# A nanobody against a putative Se/S carrier protein-like domain

The target is a putative Se/S carrier protein-like domain-containing protein from Syntrophomonadaceae.

Target sequence: MDKSLFRTNDYCLFTFGSTSHALKAEAHLKRIGANFITIPTLREISASCGLSIKMYCDNREAYYCSIKENNILVDGVYHVTKRGNKLELQKIEGK

Starting nanobody, numbered sequentially along the chain: EVQLVESGGGLVQAGGSLRLSCVASGITSNLDNMAWYRQPPGNERDWVATILRDITLYADSVKGRFTVSRDNAKNTLYLQMNSLEPEDTATYYCWDVIEDIWGQGTLVTVSS

The two are predicted to dock like this:
């Protein structure tokens, strides 16, 4: 487990429309040795599923493509930056 | 159907190097989503390295010593293993992440 990822203030999230897809994404990313953690979906994000996947943004595109090619649906992709008490949230993949 | 055949395993002394090959045949997976696993004697399969398009990922135990690469013209995935240690002794498998297909493995034995 990468403890630096747990503490980072600049990261990306995948959100999911269902618990089923969130769990499939988690299992898939674990099998490929991806550097990620599963966290509760941020309160600032309106999502159907309470589980999200946190990763360094540099890995975002590769992980997304691998998940999609395995028929796992990602609902949204977000860039999160925490500065002091302020949370900045930018939706990257919204289509 | 994709088939994977590993080769290049053998006996090597600690500190030595080996390069493993994994030849993909059949309908290619484009080698953009491939991984190496290893199974030490009497243990579970452990993840070693993954190639995903333009990024590579390595287990902490092999970082700096192992390098994954590919040659798409030859449909071959490589694992370059340097500074080998006895703990690297295992059967090494390549895995097509998309097709969920495994090779039959190649044995690497690292002696002290």
């Amino acid at each position: 487990m990468d403890k630096s990822l747990f503490r980072t203030n600049d990261y990306c999230l995948f959100t999911f429309g269902s618990t089923s897809h969130a769990l499939k994404a988690e299992a898939h990313l674990k099998r490929i040795g991806a550097n990620f953690i599963t966290i509760p979906t941020l309160r600032e994000i309106s999502a159907s599923c309470g589980l999200s996947i946190k990763m360094y943004c540099d890995n975002r595109e590769a992980y997304y493509c691998s998940i999609k090619e395995n028929n796992i649906l990602v609902d949204g992709v977000y860039h999160v930056t925490k500065r002091g008490n302020k949370l900045e949230l930018q939706k990257i993949e919204g289509k | 159907e994709v088939q994977l055949v590993e080769s290049g395993g053998g006996l090597v002394q600690a500190g030595g190097s080996l390069r493993l090959s994994c030849v993909a045949s059949g309908i290619t997976s484009n080698l953009d989503n491939m991984a190496w696993y290893r199974q030490p004697p009497g243990n579970e399969r452990d993840w070693v390295a993954t190639i995903l398009r333009d990024i590579t990922l390595y287990a902490d135990s092999v970082k700096g010593r192992f390098t994954v690469s590919r040659d798409n013209a030859k449909n071959t995935l490589y694992l370059q293993m340097n500074s080998l240690e006895p703990e690297d002794t295992a059967t090494y498998y390549c895995w097509d992440v998309i097709e969920d297909i495994w090779g039959q493995g190649t044995l690497v034995t690292v002696s002290s």

All structures and binding outcomes here come from computer prediction, not from measurement.

## CDR3 and the start of CDR2

The first mutant has alanine in place of Val97 and aspartate in place of Ile98, and it is predicted to bind far worse than the starting design, our baseline. In the baseline, these CDR3 residues rest against the target's Ile32 and Glu69, respectively. The mutant has no reliable docked position. Aspartate beside a glutamate could cause repulsion, but the paired swaps cannot be judged separately.

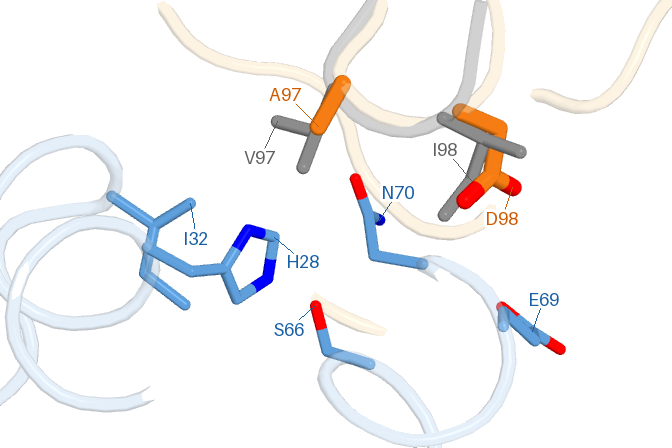
Alanine and aspartate in place of Val97 and Ile98, overlaid on the baseline pose near target Ile32 and Glu69, with old side chains gray, new ones orange and target residues blue. In every panel, a dashed line is a polar contact in that particular model; only those that persist from model to model count as bonds in the text.

With arginine in place of Thr50, predicted affinity falls steeply. This CDR2 threonine lies against the target's Ile32 and hydrogen-bonds to its backbone. The model cannot place the mutant with confidence. A short side chain that reaches the target's backbone sits very close to its partner, so there is probably little room for a long, charged one.

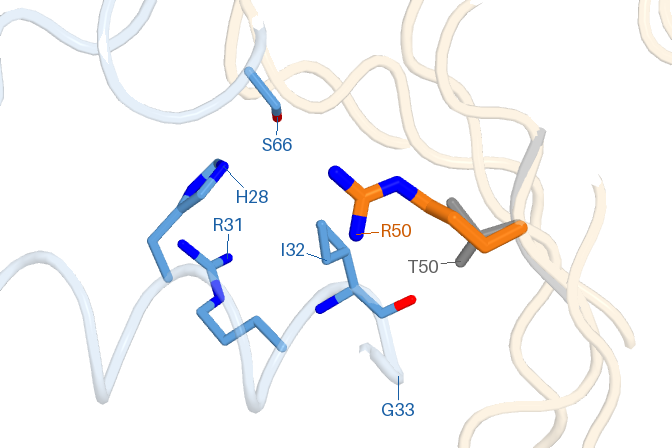
Arginine in place of Thr50, overlaid on the baseline pose beside target Arg31, Ile32 and Gly33.

Glutamine in place of Asp100 is computed to be strongly unfavorable. The CDR3 aspartate forms a salt bridge with the target's Arg31, and the mutant yields no dependable complex. Glutamine can still hydrogen-bond, but it is longer and neutral, which suggests that polarity alone is not enough here.

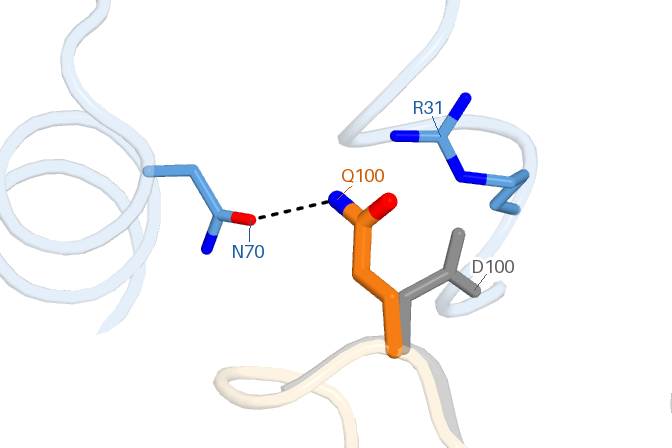
Glutamine in place of Asp100, with target Arg31 and Asn70.

Glycine in place of Asp54, together with proline in place of Asp100, is expected to hurt badly. Asp54, in CDR2, only grazes the target's Ala62, whereas Asp100 supplies the salt bridge to target Arg31. No convincing binding mode remains. The lost bridge is a natural suspect, although glycine and proline can each also reshape a loop.

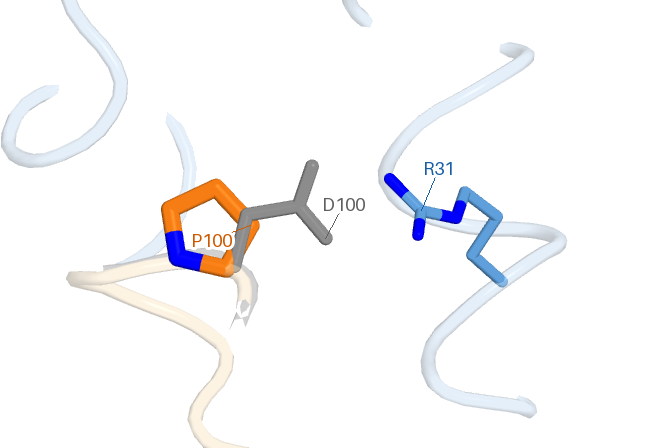
Proline in place of Asp100, overlaid on the baseline pose near target Arg31.

## CDR1, CDR2 and the target's Glu69

A mutant with aspartate in place of Asn33 and threonine in place of Leu57 is predicted to bind much worse. Asn33, in CDR1, hydrogen-bonds to the target's Glu69, while Leu57, in CDR2, brushes target Ile32, Gly33, Ala34 and Tyr63. The mutant's placement is uncertain. Aspartate would replace a hydrogen-bond donor with a negative charge facing another, a plausible cost, but the threonine may contribute too.

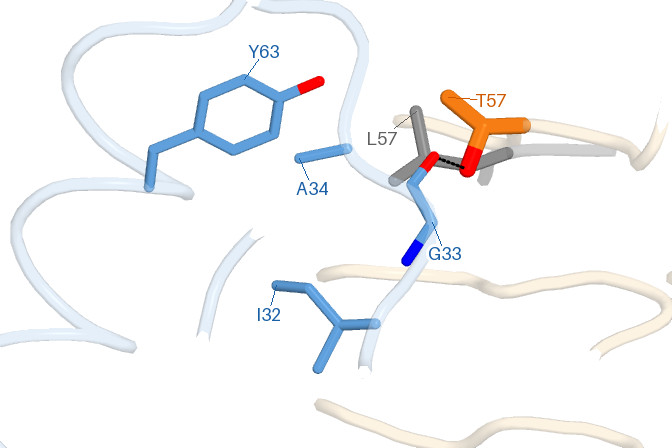
Threonine in place of Leu57, with target Ile32, Gly33, Ala34 and Tyr63.

Lysine in place of Arg53 leaves predicted affinity about the same. The CDR2 arginine leans on the target's Cys65 and forms a salt bridge with target Glu69. Lysine keeps the packing and loses the bridge, so that charge pair seems to add little. The baseline keeps its arginine.

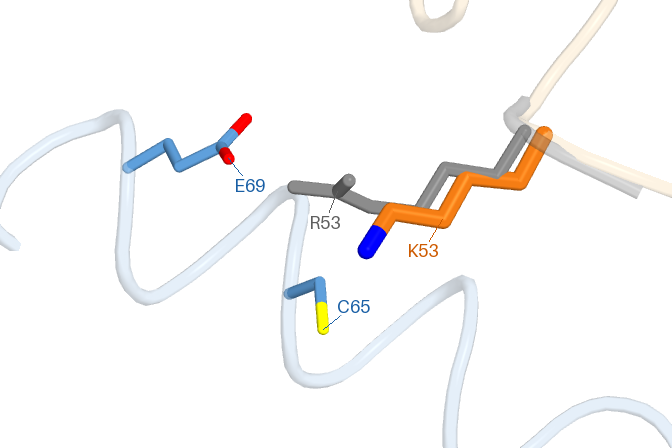
Lysine in place of Arg53, with target Cys65 and Glu69.

Asparagine in place of the binder's Asp32 is predicted to bind better. Neither side chain at this CDR1 position touches the target steadily, so the contacts do not explain the gain. Removing a negative charge might have an indirect effect on the loop. This mutant becomes the baseline.

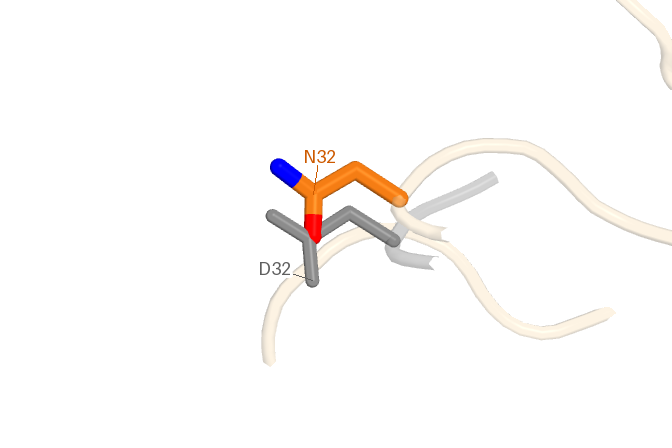
Asparagine in place of the binder's Asp32, with no target residue near enough to draw.

## Around the target's Arg31 and Ile32

Leucine in place of Thr50, combined with tyrosine in place of Trp95, is computed to be highly unfavorable. Thr50 hydrogen-bonds to and packs against the target's Ile32, and Trp95, in CDR3, lies against target Arg31. The mutant finds no trustworthy fit. Leucine lacks threonine's hydroxyl and tyrosine offers a smaller ring surface than tryptophan, so either could be responsible.

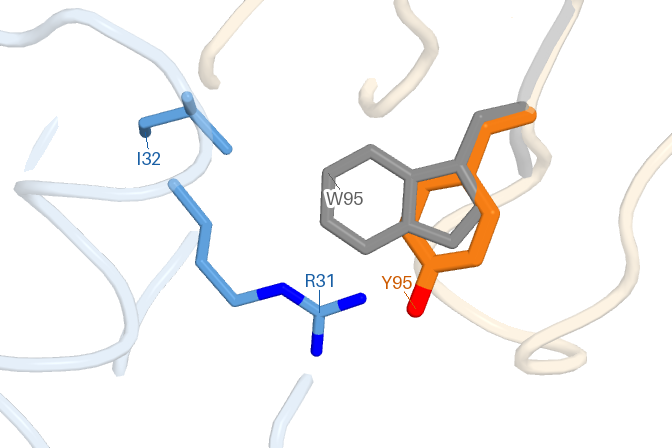
Tyrosine in place of Trp95, overlaid on the baseline pose beside target Arg31 and Ile32.

With alanine in place of Val97 and arginine in place of Glu99, predicted affinity rises. Position 97 gives up its packing against the target's Ile32, and its backbone now hydrogen-bonds to target Asn70. Position 99 has no stable contact before or after. A small shift in CDR3 or the charge reversal could be helping, and both swaps join the baseline. Since alanine at 97 is acceptable here, suspicion for the first mutant shifts toward aspartate at 98.

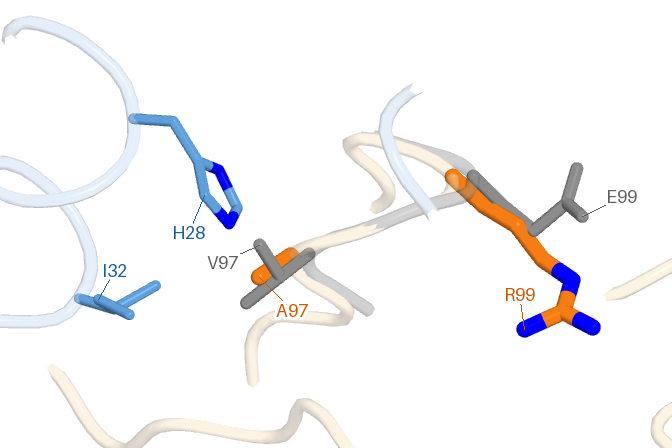
Alanine and arginine in place of Val97 and Glu99, with target His28 and Ile32.

Aspartate in place of Thr50 is expected to hurt greatly. The model no longer settles on a complex, where threonine had offered both packing and a hydrogen bond to the backbone of the target's Ile32. Aspartate is close to threonine in size, so being small appears insufficient. A charge is probably costly to bury against this nonpolar side chain.

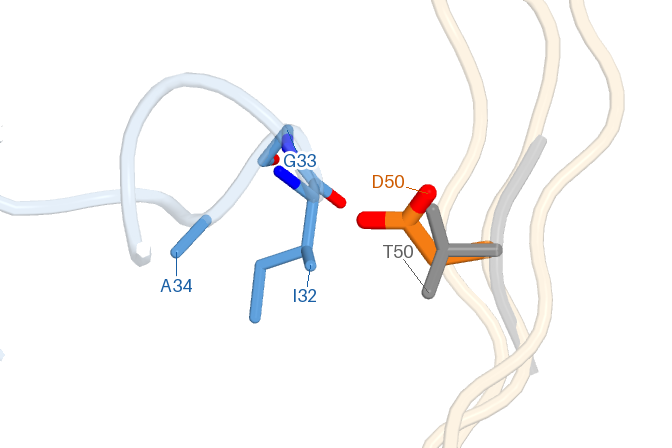
Aspartate in place of Thr50, overlaid on the baseline pose near target Ile32, Gly33 and Ala34.

## Along CDR3

Proline in place of Ile98 sends predicted affinity sharply down. In the current baseline, isoleucine packs against the target's Glu69 and Asn70, which proline only skims. The binder's Leu52 also loses its contact with target Ile32. Proline's short reach and constrained backbone may therefore loosen the fit well beyond its own position.

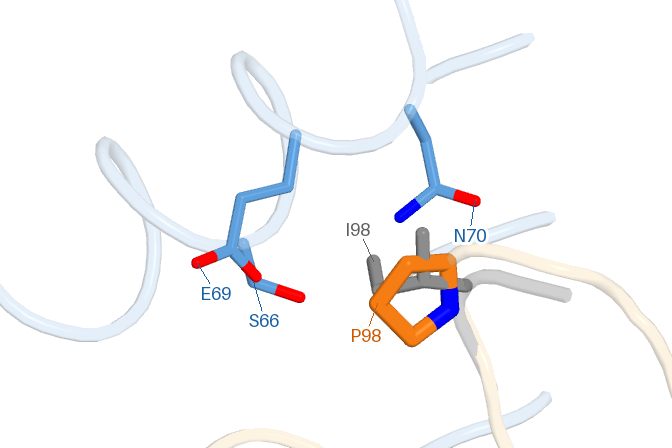
Proline in place of Ile98, with target Ser66, Glu69 and Asn70.

The mutant with threonine in place of Asp100 is predicted to bind worse. The salt bridge to the target's Arg31 disappears with no lasting contact to replace it, and the binder's Trp95 loses a contact it makes with target Ile32 in this baseline. The drop is milder than with glutamine, which was tested on an earlier baseline, but both point to a need for negative charge.

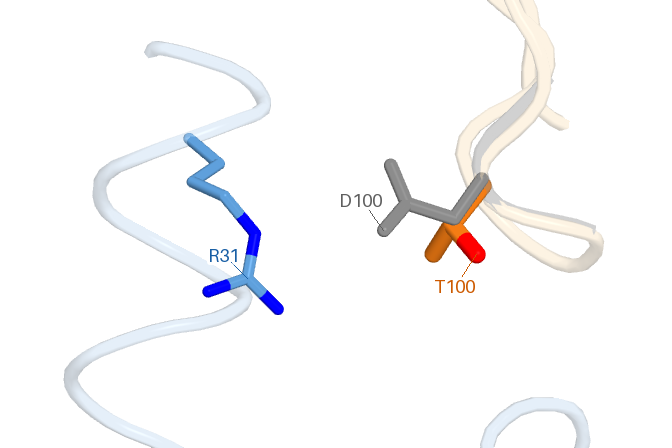
Threonine in place of Asp100, with target Arg31.

## CDR2 and its neighbors

Glycine in place of Arg53 is computed to be unfavorable. In this baseline the arginine packs against the target's Cys65 without a salt bridge, and glycine makes no regular contact at all. Since lysine kept that packing at no evident cost, the useful feature is probably the long hydrocarbon stem both share. Glycine's flexibility may add to the loss.

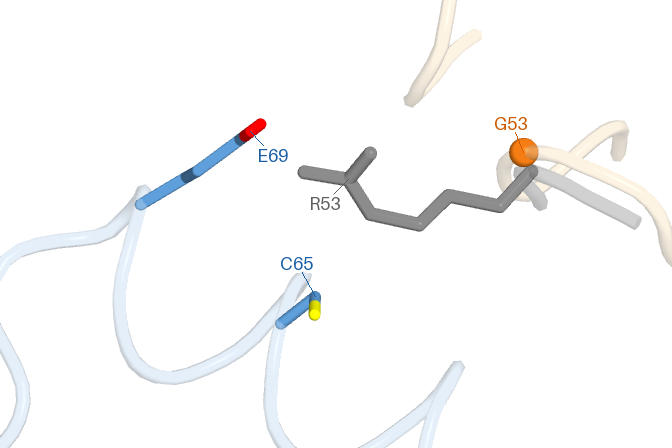
Glycine in place of Arg53, with target Cys65 and Glu69.

Predicted affinity falls a long way with asparagine in place of Leu52. The leucine nestles among the target's Ile32, Ala62, Tyr63 and Ser66, and the mutant cannot be docked with any certainty. Asparagine is similar in size, but its polar amide is likely a poor match for this largely hydrophobic patch.

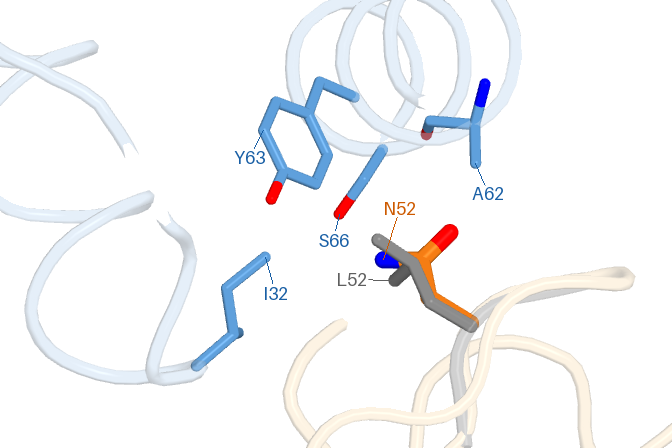
Asparagine in place of Leu52, overlaid on the baseline pose among target Ile32, Ala62, Tyr63 and Ser66.

Serine in place of Ile55 is expected to help. Isoleucine packs against the target's Ala62 and Tyr63, whereas serine makes only glancing contact with Ala62. The binder's Leu52 also stops packing against target Tyr63 and Ser66. These losses do not account for the gain, though a small polar residue may suit the loop better. Serine is carried into the baseline.

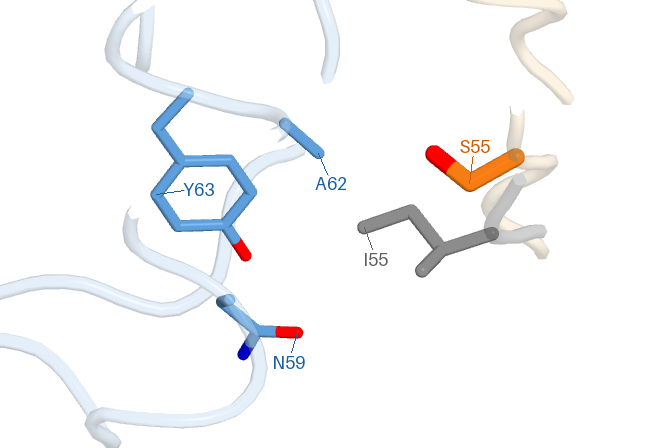
Serine in place of Ile55, with target Asn59, Ala62 and Tyr63.

Phenylalanine in place of Asn33, along with isoleucine in place of Leu52, is predicted to bind far worse. Asn33 now hydrogen-bonds to the target's Ser66 and Glu69. Phenylalanine packs against these and target Cys65, but cannot form those bonds. Isoleucine keeps leucine's contacts with target Ile32 and Ala62. Elsewhere, the binder's Trp47 loses its hydrogen bond to the backbone of target Ile32, and its Ile98 comes away from target Asn70. The ring may be wedging the surfaces apart, though neither swap is tested alone.

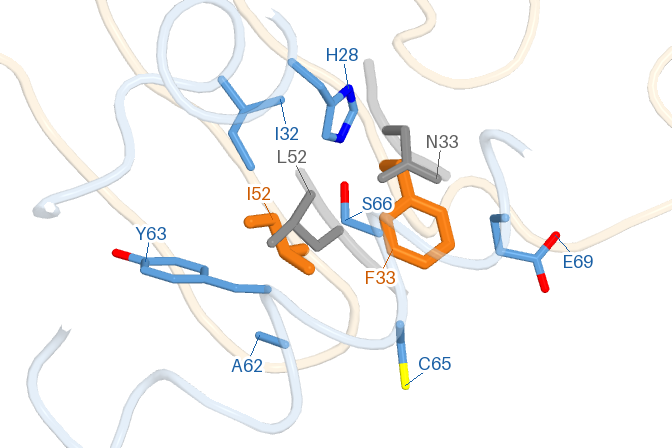
Phenylalanine and isoleucine in place of Asn33 and Leu52, with target residues including Ile32, Ala62, Cys65, Ser66 and Glu69.

Phenylalanine in place of Thr50 is computed to be very unfavorable. The nanobody docks differently, and position 50 leaves the target's Ile32 to lie against target Thr38, Ile39, Pro40 and Leu51. The ring probably cannot fit where threonine did. As with the other swaps here, the original combination of small size, neutrality and a hydroxyl is lost.

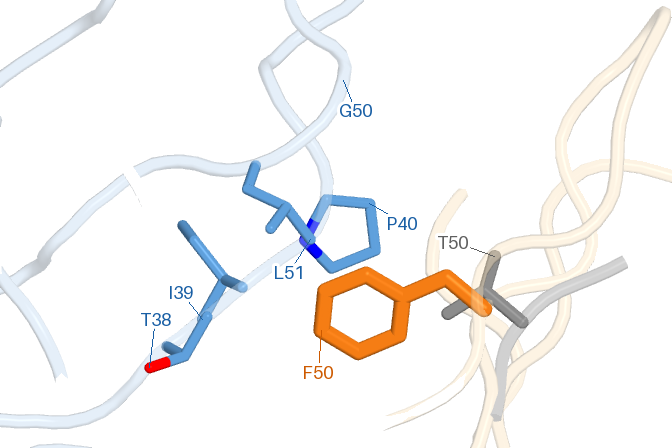
Phenylalanine in place of Thr50, with the baseline binder overlaid on the mutant's pose near target Thr38, Ile39, Pro40 and Leu51.

With valine in place of Leu52 and glycine in place of Asp100, predicted affinity drops heavily. No credible complex emerges. Valine may be too short to reach the target's Ile32 and Ala62 as leucine does, and glycine cannot form the salt bridge to target Arg31. Their shares of the loss cannot be separated.

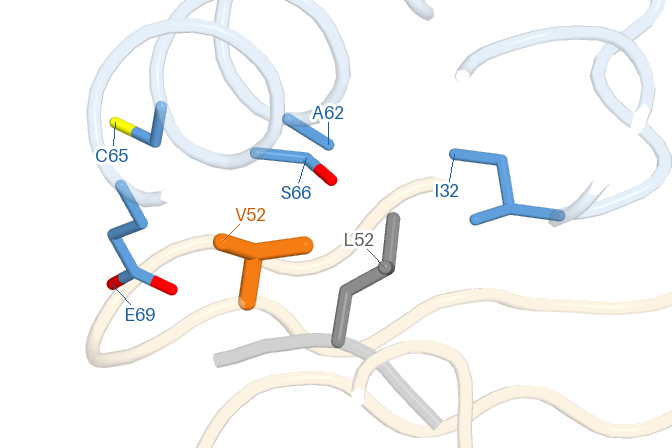
Valine in place of Leu52, with target Ile32, Ala62, Cys65, Ser66 and Glu69.

## The whole interface

The best design overall carries asparagine in place of Asp32, serine in place of Ile55, alanine in place of Val97 and arginine in place of Glu99. It is predicted to bind far better than the starting nanobody, and its interface is modelled with confidence.

Final sequence: EVQLVESGGGLVQAGGSLRLSCVASGITSNLNNMAWYRQPPGNERDWVATILRDSTLYADSVKGRFTVSRDNAKNTLYLQMNSLEPEDTATYYCWDAIRDIWGQGTLVTVSS

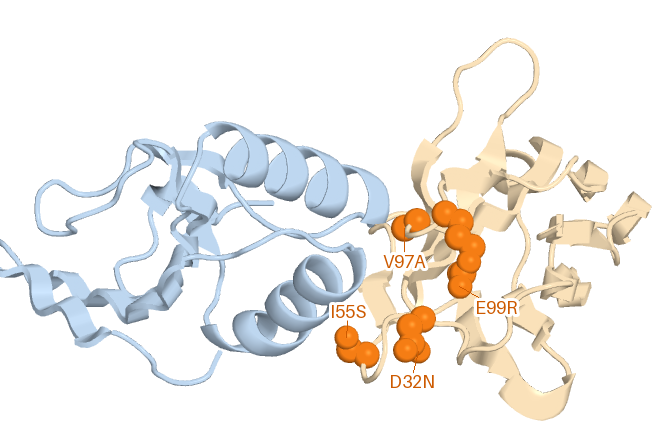
The final complex, with the target pale blue, the binder pale orange and the side chains that differ from the start as orange spheres.

The predictions favor a binder that fits closely around the target's Arg31 and Ile32. The binder's framework residues Tyr37 and Trp47, neither of them varied, hydrogen-bond to the backbone there. Binder position 50 suits small, neutral threonine, and position 52 suits hydrophobic leucine, which spans target Ile32 and Ala62. The target's Arg31 is best met by a negative charge at binder position 100, with Trp95 packed against it as well.

Along the target's Cys65 to Asn70, the favored partners are a hydrogen-bonding asparagine at binder position 33, a long side chain at 53 and isoleucine at 98. The case for Asn33 and Trp95 rests on their contacts and on paired swaps only.

The predictions argue against bulk or charge at binder position 50, a polar amide at 52, glycine at 53, proline at 98 and neutral residues at 100. The room for improvement appears to lie around this core, in mutants with smaller or less acidic side chains at positions that contribute little or no direct contact to the final interface.